# Sequence variants of a nanobody against a crustacean SAM domain protein

An aspartate sat in the middle of the binding site, a negative charge on a helix face otherwise rich in greasy and basic side chains. It belonged to the target, a SAM domain-containing protein from Eumalacostraca, and the binder was a nanobody. All structures and binding effects here were model predictions, so experiments might tell a different story.

Target sequence: MTMTLGVEAAQAPKTKGKLTRPKPCYLWSTADVQKWFKRHCSEYFQLYSHLLIHHDITGKALVRMTEGTLIRLGITHPEHLEAIWREILKLRLKADIQEMKEIEMSSRI

Starting nanobody: EVQLVESGGGLVQPGGSLRLSCAASGFTSPQHSMGWFRQAPGQEREFVALIRWTVPIADYEDSAKGRFTISRDNAKNTVYLQMNSLKPEDTGVYFCAAREYHRGDDKAKNYWGQGTQVTVSS

Here is the predicted structure of the unmutated complex.
């Protein structure tokens, strides 16, 4: 009764052709989080990326954050906080969708 | 226990519109998402749209973007799917879906309605 967590490619993530499935965000390393932050919060990367590195923020930590956590990390400008928080909420929703898809596939066995 | 009851399905011509509703009850956690999956005969159930309950951030399958809109009415505990510009490939059973989890718990439970039929046929 071993459930496989999907096909995790050992190779580096590739975006062209979408031939490989990107790893779930809860498996992201701190480096993966940095890439996400640069892509989705590009306006704030130079200002705040060091905070995520300094606190060893992984994908698991990112998807479980609260808005208060961002404030405690030092992201206190209201407009910056709102923008970054909304991107985190979008990321969490994508994680929910992926989990629902995976559980449905498993239950059909 | 969470219960999800869909309505609003039917037969519609290509290019037409339908609005699906899903009334929910029994959530014990404010942390949940609701949305829609669909299943055509002989096919796997596929994601359509999902919306977060407390903050209305939504996501859609690519083929639904621009044509479908998910929304919520917190007072009625109801989620809606407005489907415009319907195509024959949108035909299938549409299931209301929910994912609920408790604070500090990594585990979540998925819930499904009985489904409502949508048929897009000329």
């Amino acid at each position: 009764m071993t459930m496989t967590l999907g096909v995790e490619a050992a190779q580096a993530p590739k975006t062209k052709g979408k031939l490989t499935r990107p790893k779930p965000c809860y498996l992201w390393s701190t480096a993966d989080v940095q890439k996400w932050f640069k892509r989705h919060c590009s306006e704030y990367f130079q200002l705040y990326s060091h905070l995520l590195i300094h606190h060893d923020i992984t994908g698991k930590a990112l998807v479980r954050m609260t808005e208060g956590t961002l404030i405690r990390l030092g992201i206190t400008h209201p407009e910056h906080l709102e923008a970054i928080w909304r991107e985190i909420l979008k990321l969490r929703l994508k994680a929910d969708i992926q989990e629902m898809k995976e559980i449905e596939m498993s239950s059909r066995i | 226990e969470v219960q999800l009851v869909e309505s609003g399905g039917g037969l519609v011509q290509p290019g037409g519109s339908l609005r699906l509703s899903c009334a929910a009850s029994g959530f014990t956690s404010p942390q949940h998402s609701m949305g829609w999956f669909r299943q055509a005969p002989g096919q796997e159930r596929e994601f359509v749209a999902l919306i977060r309950w407390t903050v209305p951030i939504a996501d859609y399958e690519d083929s639904a973007k621009g044509r479908f809109t998910i929304s919520r009415d917190n007072a009625k505990n109801t989620v809606y799917l407005q489907m415009n510009s319907l195509k024959p490939e949108d035909t299938g059973v549409y299931f209301c879906a929910a994912r609920e989890y408790h604070r500090g718990d990594d585990k979540a439970k998925n819930y499904w309605g009985q489904g409502t039929q949508v048929t897009v046929s000329s």

Residues are numbered sequentially along each chain, with no antibody numbering scheme. The aspartate was target D96, and in the starting model it met binder S33, R52 and R99, one from each of the loops CDR1, CDR2 and CDR3. Beside it, target L89, L93, I97 and M100 formed a hydrophobic stripe, covered mostly by the binder's CDR2 and framework. A script chose the mutations, adding each one to the running best.

1. T54→E changed a binder CDR2 residue that had no steady contact with the target. The mutant was predicted to bind better than the start and became the running best. E54 only grazed target L89, but elsewhere binder Q31 gained a hydrogen bond to target R92, binder L50 settled against target D96, and the backbone of binder D105 bonded to target R64. An acid may have suited this basic neighborhood, though no direct charge pair appeared.

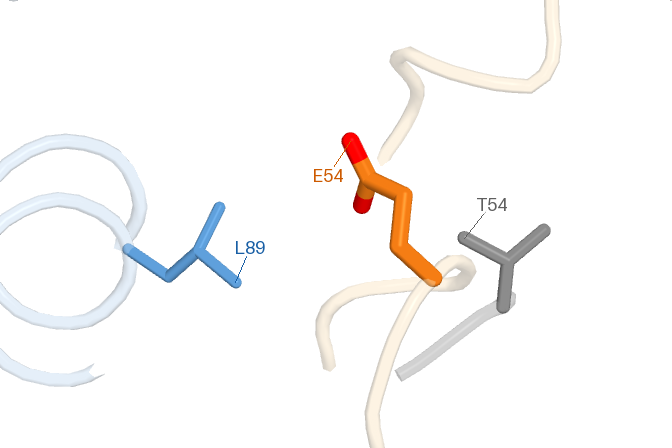
T54→E beside target L89, with the old side chain in gray, the new one in orange and the target residue in blue. Dashes in these pictures mark polar contacts in a single prediction; the text counts only contacts that most of the models share.

2. L50→H replaced a CDR2 leucine that lay against target L93, D96, I97 and M100. It scored about level with the running best and was not kept. Histidine held on to L93 and I97 only, while binder A97 reached target M100 and binder Y101 reached target R64. Those gains may have offset the losses.

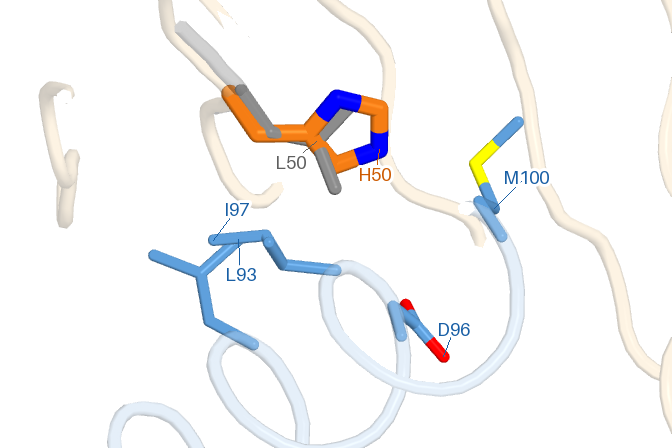
L50→H with target L93, D96, I97 and M100.

3. I51→L swapped isomers at a CDR2 position that just brushed target L93. Predicted binding was essentially unchanged, and isoleucine stayed. Leucine made the same faint contact, so the interface probably had little way of telling the two apart.

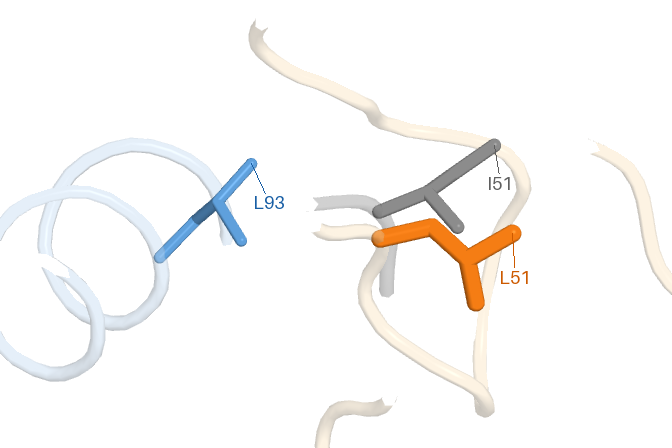
I51→L near target L93.

4. Y101→N put a small amide in place of a CDR3 tyrosine that, in the running best, only skimmed target V63. The mutant was predicted to bind worse and was dropped. Asparagine made a marginal contact with target R92, and the hydrogen bonds from binder Q31 to target R92 and binder D105 to target R64 disappeared. The ring may have helped position the surrounding loops.

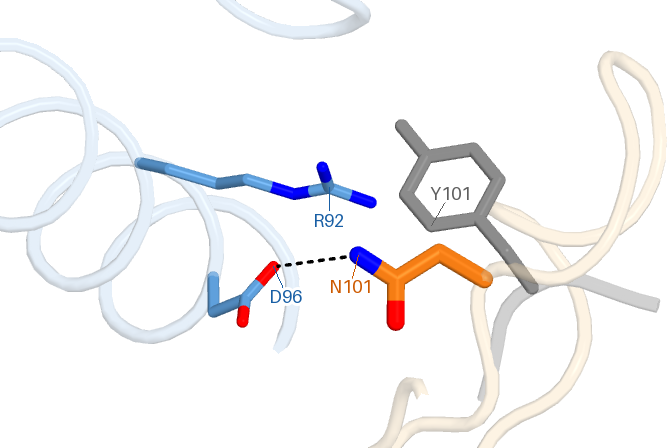
Y101→N with target R92 and D96, the old binder laid onto the new pose.

5. A108→P altered a CDR3 residue with no lasting target contact. This mutant scored above the running best and replaced it. Proline itself hardly reached target R64, but binder Q31 moved its hydrogen bond from target R92 to the backbone of target R64. Target R92 now formed a salt bridge with binder E54 and rested against binder R52. Proline restricts the backbone, so it plausibly favored a loop shape that fitted the site.

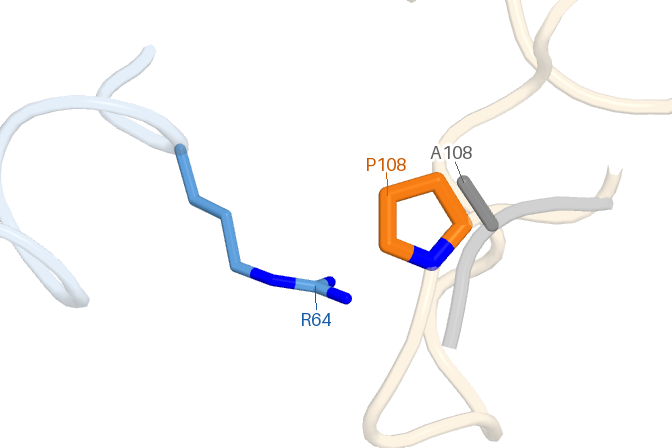
A108→P near target R64.

6. A58→S added a hydroxyl to a CDR2 alanine in faint contact with target L93. It scored below the running best, so alanine remained. Serine touched L93 just as lightly, and binder W112 lost its packing against target E104. The local contacts did not explain the drop.

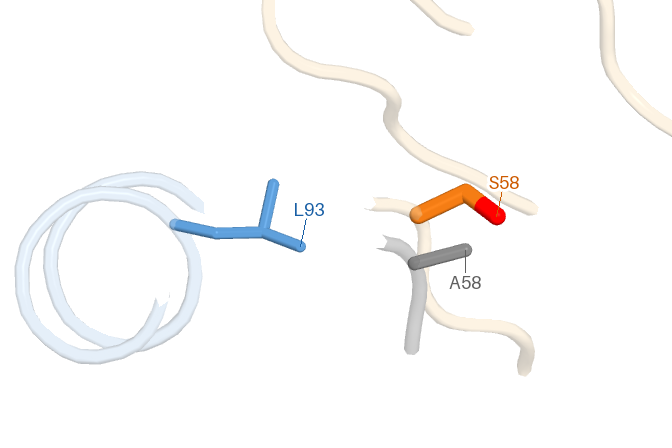
A58→S beside target L93.

7. N110→L made a hydrophobic residue of a CDR3 asparagine that leaned on target M100. The mutant was predicted to bind far worse and was discarded. Leucine reached both M100 and I103 of the target, and binder D59 paired with target K94. However, binder Q31 lost its bond to the target R64 backbone, and binder E44 and E54 came away from target R108 and L89, respectively. Such scattered losses suggested that accommodating leucine shifted the whole binder.

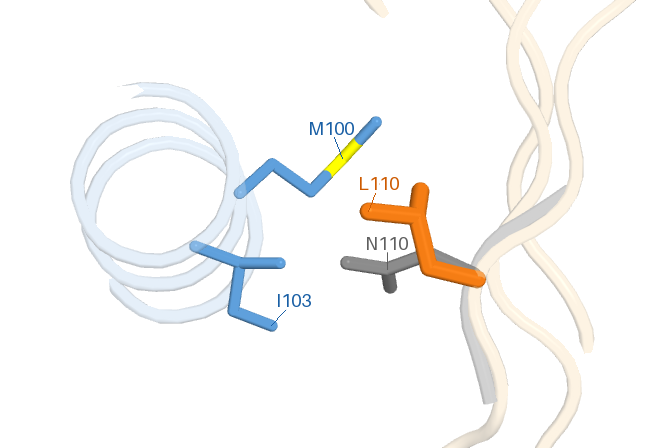
N110→L with target M100 and I103, the old binder superimposed on the new pose.

8. Y101→E returned to the CDR3 tyrosine, which by now nestled against target R64, R92 and D96 and hydrogen-bonded to D96. It scored far below the running best, and tyrosine stayed. Glutamate only grazed the two arginines, and binder Q31 lost its backbone partner at target R64, although binder D59 gained a salt bridge to target K94. As with asparagine, losing the ring probably hurt, and an acid near target D96 may have added repulsion.

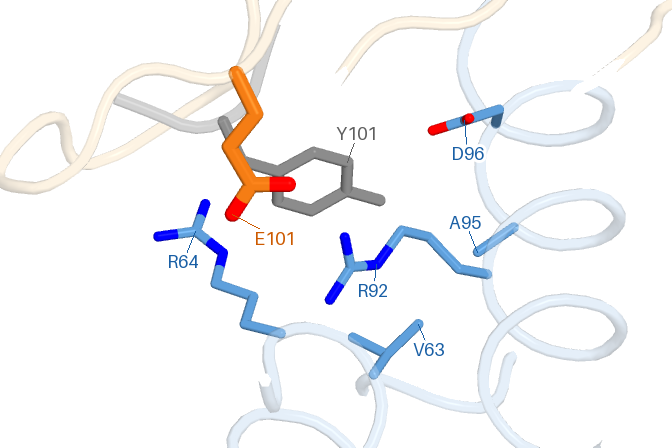
Y101→E among target V63, R64, R92, A95 and D96.

9. R52→Y replaced a CDR2 arginine that formed a salt bridge with target D96 and pressed against target L93 and the like-charged R92. Predicted binding was far worse, and the mutation was not carried forward. Tyrosine looked well connected, contacting target L89, R92 and L93 and hydrogen-bonding to D96 and the L93 backbone. Yet binder S33 lost its bond to target D96, binder L50 its packing there, and binder Q31 its bond to target R64. The rigid ring may have made room at its neighbors' expense.

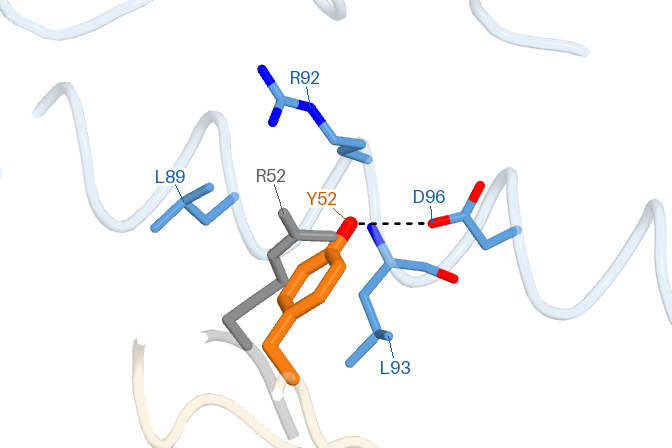
R52→Y with target L89, R92, L93 and D96.

10. R99→H shortened a CDR3 residue that lay along target D96, E99 and M100 and formed a salt bridge with D96. The mutant scored below the running best and was set aside. Histidine touched the same three residues and hydrogen-bonded to both acids, but the salt bridge was gone, as was the bond from binder Q31 to target R64. A mostly neutral side chain was probably a poorer match for this acidic patch.

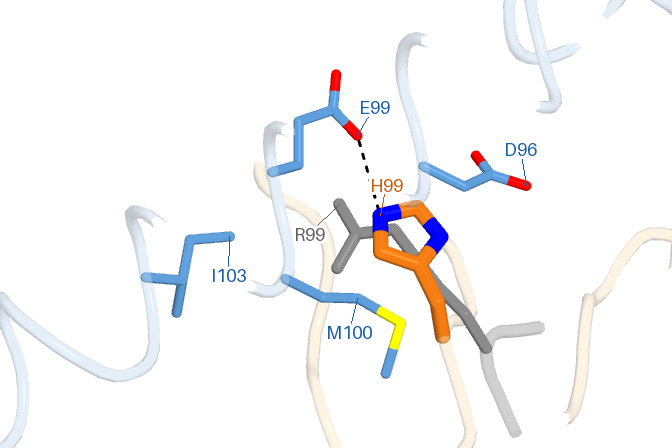
R99→H with target D96, E99, M100 and I103.

11. R52→A cut back the CDR2 arginine that paired with target D96 and lay against target R92 and L93. This mutant was predicted to bind better and became the running best. Alanine scarcely touched R92 and L93, but binder E54 and V55 now reached target W85 and binder D59 paired with target K94, while binder N110 loosened from target M100. Tyrosine had also removed the positive charge, so relief from repulsion could not be the whole explanation. The smaller size probably let CDR2 settle against the helix.

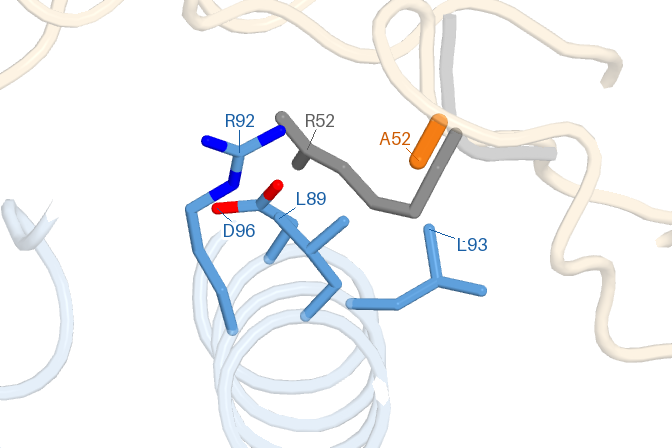
R52→A with target L89, R92, L93 and D96.

12. Q31→L changed a CDR1 glutamine that hydrogen-bonded to the backbone of target R64 and M65 and rested on R64 and T66. The result scored far below the running best and was dropped. Leucine found no steady contact. Binder H32 picked up target R92, but binder E54 and V55 left target W85, and binder I57 left target L89. A hydrocarbon side chain cannot replace an amide's hydrogen bonds, and the disturbance seemed to spread into CDR2.

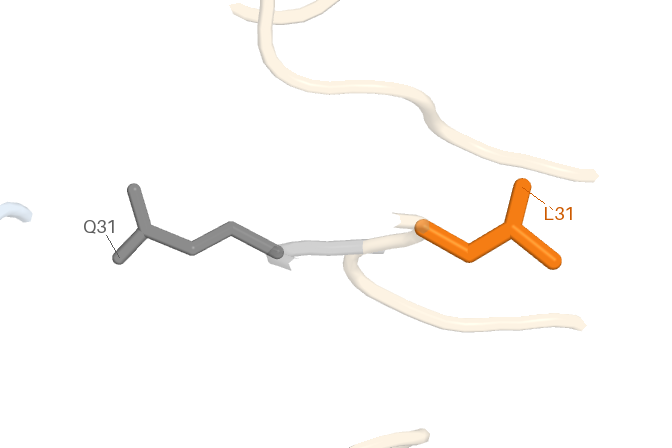
Q31→L with the old binder laid onto the new pose and no target residue close enough to draw.

13. N110→D placed a charge at a CDR3 position that now only brushed target M100 and I103. It scored about the same as the running best, which kept its asparagine. Aspartate made the same light contacts, and nothing else changed. Set beside the leucine mutant, this suggested that the position preferred a small polar residue.

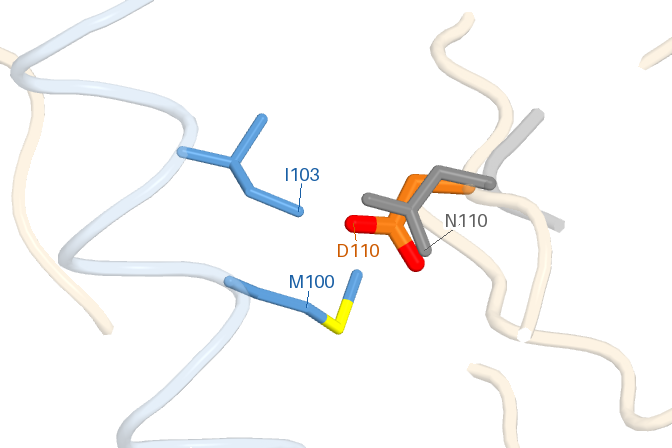
N110→D near target M100 and I103.

14. Q31→A trimmed the CDR1 glutamine that bonded to the backbone of target R64 and M65 and touched T66. The mutant was predicted to bind worse, so glutamine was retained. Alanine managed only a glancing contact with target R92. Both replacements pointed to the value of the amide's bonds, and alanine may have cost less than leucine because the remaining interface stayed intact.

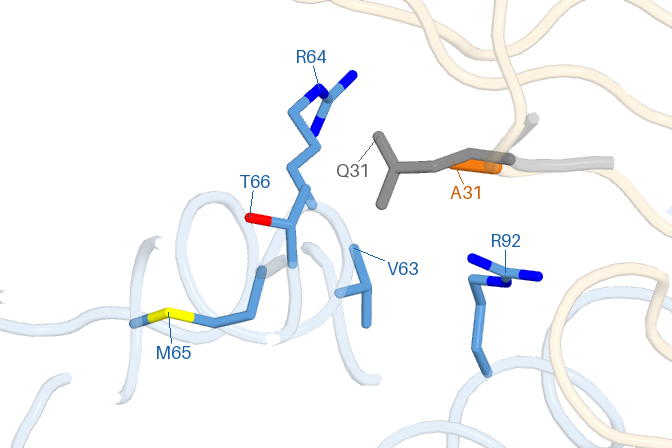
Q31→A with target V63, R64, M65, T66 and R92.

15. H32→R lengthened a CDR1 residue in slight contact with target R92. Predicted binding hardly moved, and the running best stood. The new residue hydrogen-bonded to R92 through its own backbone, and binder N110 regained its packing on target M100. A backbone bond needs no particular side chain, which may be why arginine offered no clear advantage.

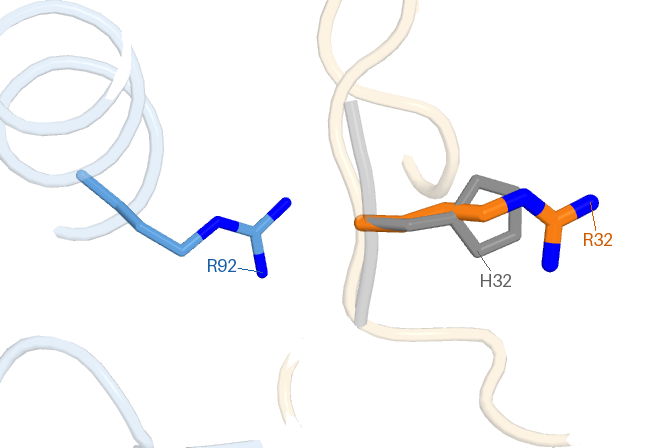
H32→R beside target R92.

16. D59→I replaced a CDR2 aspartate that formed a salt bridge with target K94 and touched I97. The mutant scored on a par with the running best and was not adopted. Isoleucine lay against target L93, K94 and I97, and binder A52 and I57 also closed on L93. Among the losses, binder F47 left target K101 and binder H102 gave up a backbone bond to target R64. Extra hydrophobic packing apparently balanced the missing contacts.

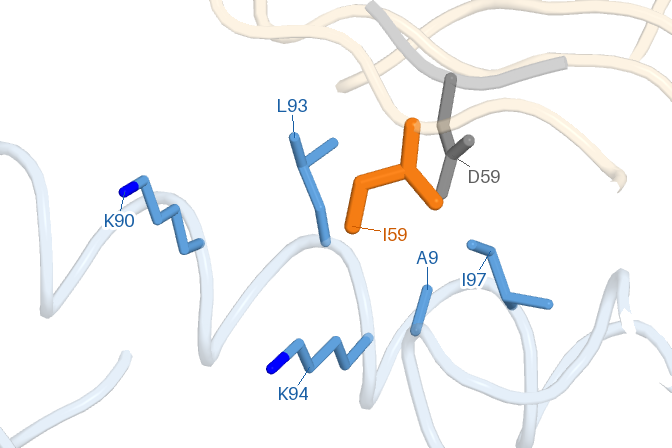
D59→I with target A9, K90, L93, K94 and I97.

The overall best was mutant 11, which carried T54→E, A108→P and R52→A. It was predicted to bind far better than the start, and its interface was modelled with confidence.

Final nanobody: EVQLVESGGGLVQPGGSLRLSCAASGFTSPQHSMGWFRQAPGQEREFVALIAWEVPIADYEDSAKGRFTISRDNAKNTVYLQMNSLKPEDTGVYFCAAREYHRGDDKPKNYWGQGTQVTVSS

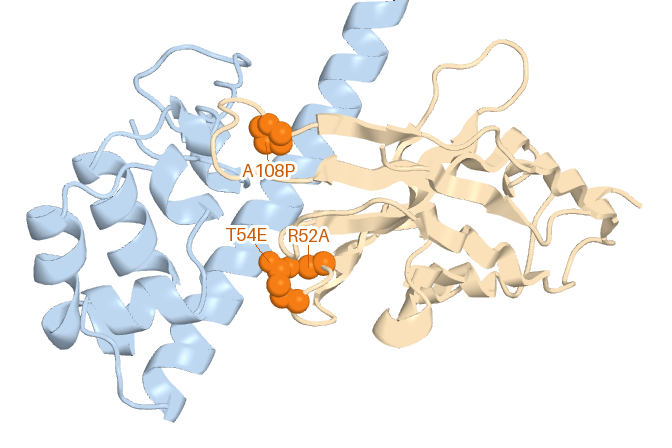
The whole final complex, with the target in pale blue, the binder in pale orange and the side chains that differ from the start as orange spheres.

The predictions favored a binder that met target D96 with a hydroxyl at position 33, a tyrosine at 101 and an arginine at 99. They also favored a glutamine at binder position 31, bonded to the backbone of target R64 and M65. Around these anchors, the preferred binder residues were a small alanine at 52, a glutamate at 54 within reach of target R92, a proline at 108 and a small polar side chain at 110.

The rest of the modelled interface was less thoroughly tested. Hydrophobic binder residues F37, F47, L50, V55, I57 and W112 covered the target helix from W85 to E104. Binder E44, R45, D59, E61 and D106 formed salt bridges with target R108, E104, K94, K101 and K60, respectively. Binder positions 32, 50, 51 and 59 each tolerated the one substitute tried.

In the binder, the predictions argued against a bulky ring at 52, serine at 58, leucine at 110, and giving up the amide at 31, the charge at 99 or the ring at 101. Extra contacts at the mutated residue were a poor guide when other parts of the interface came loose in exchange.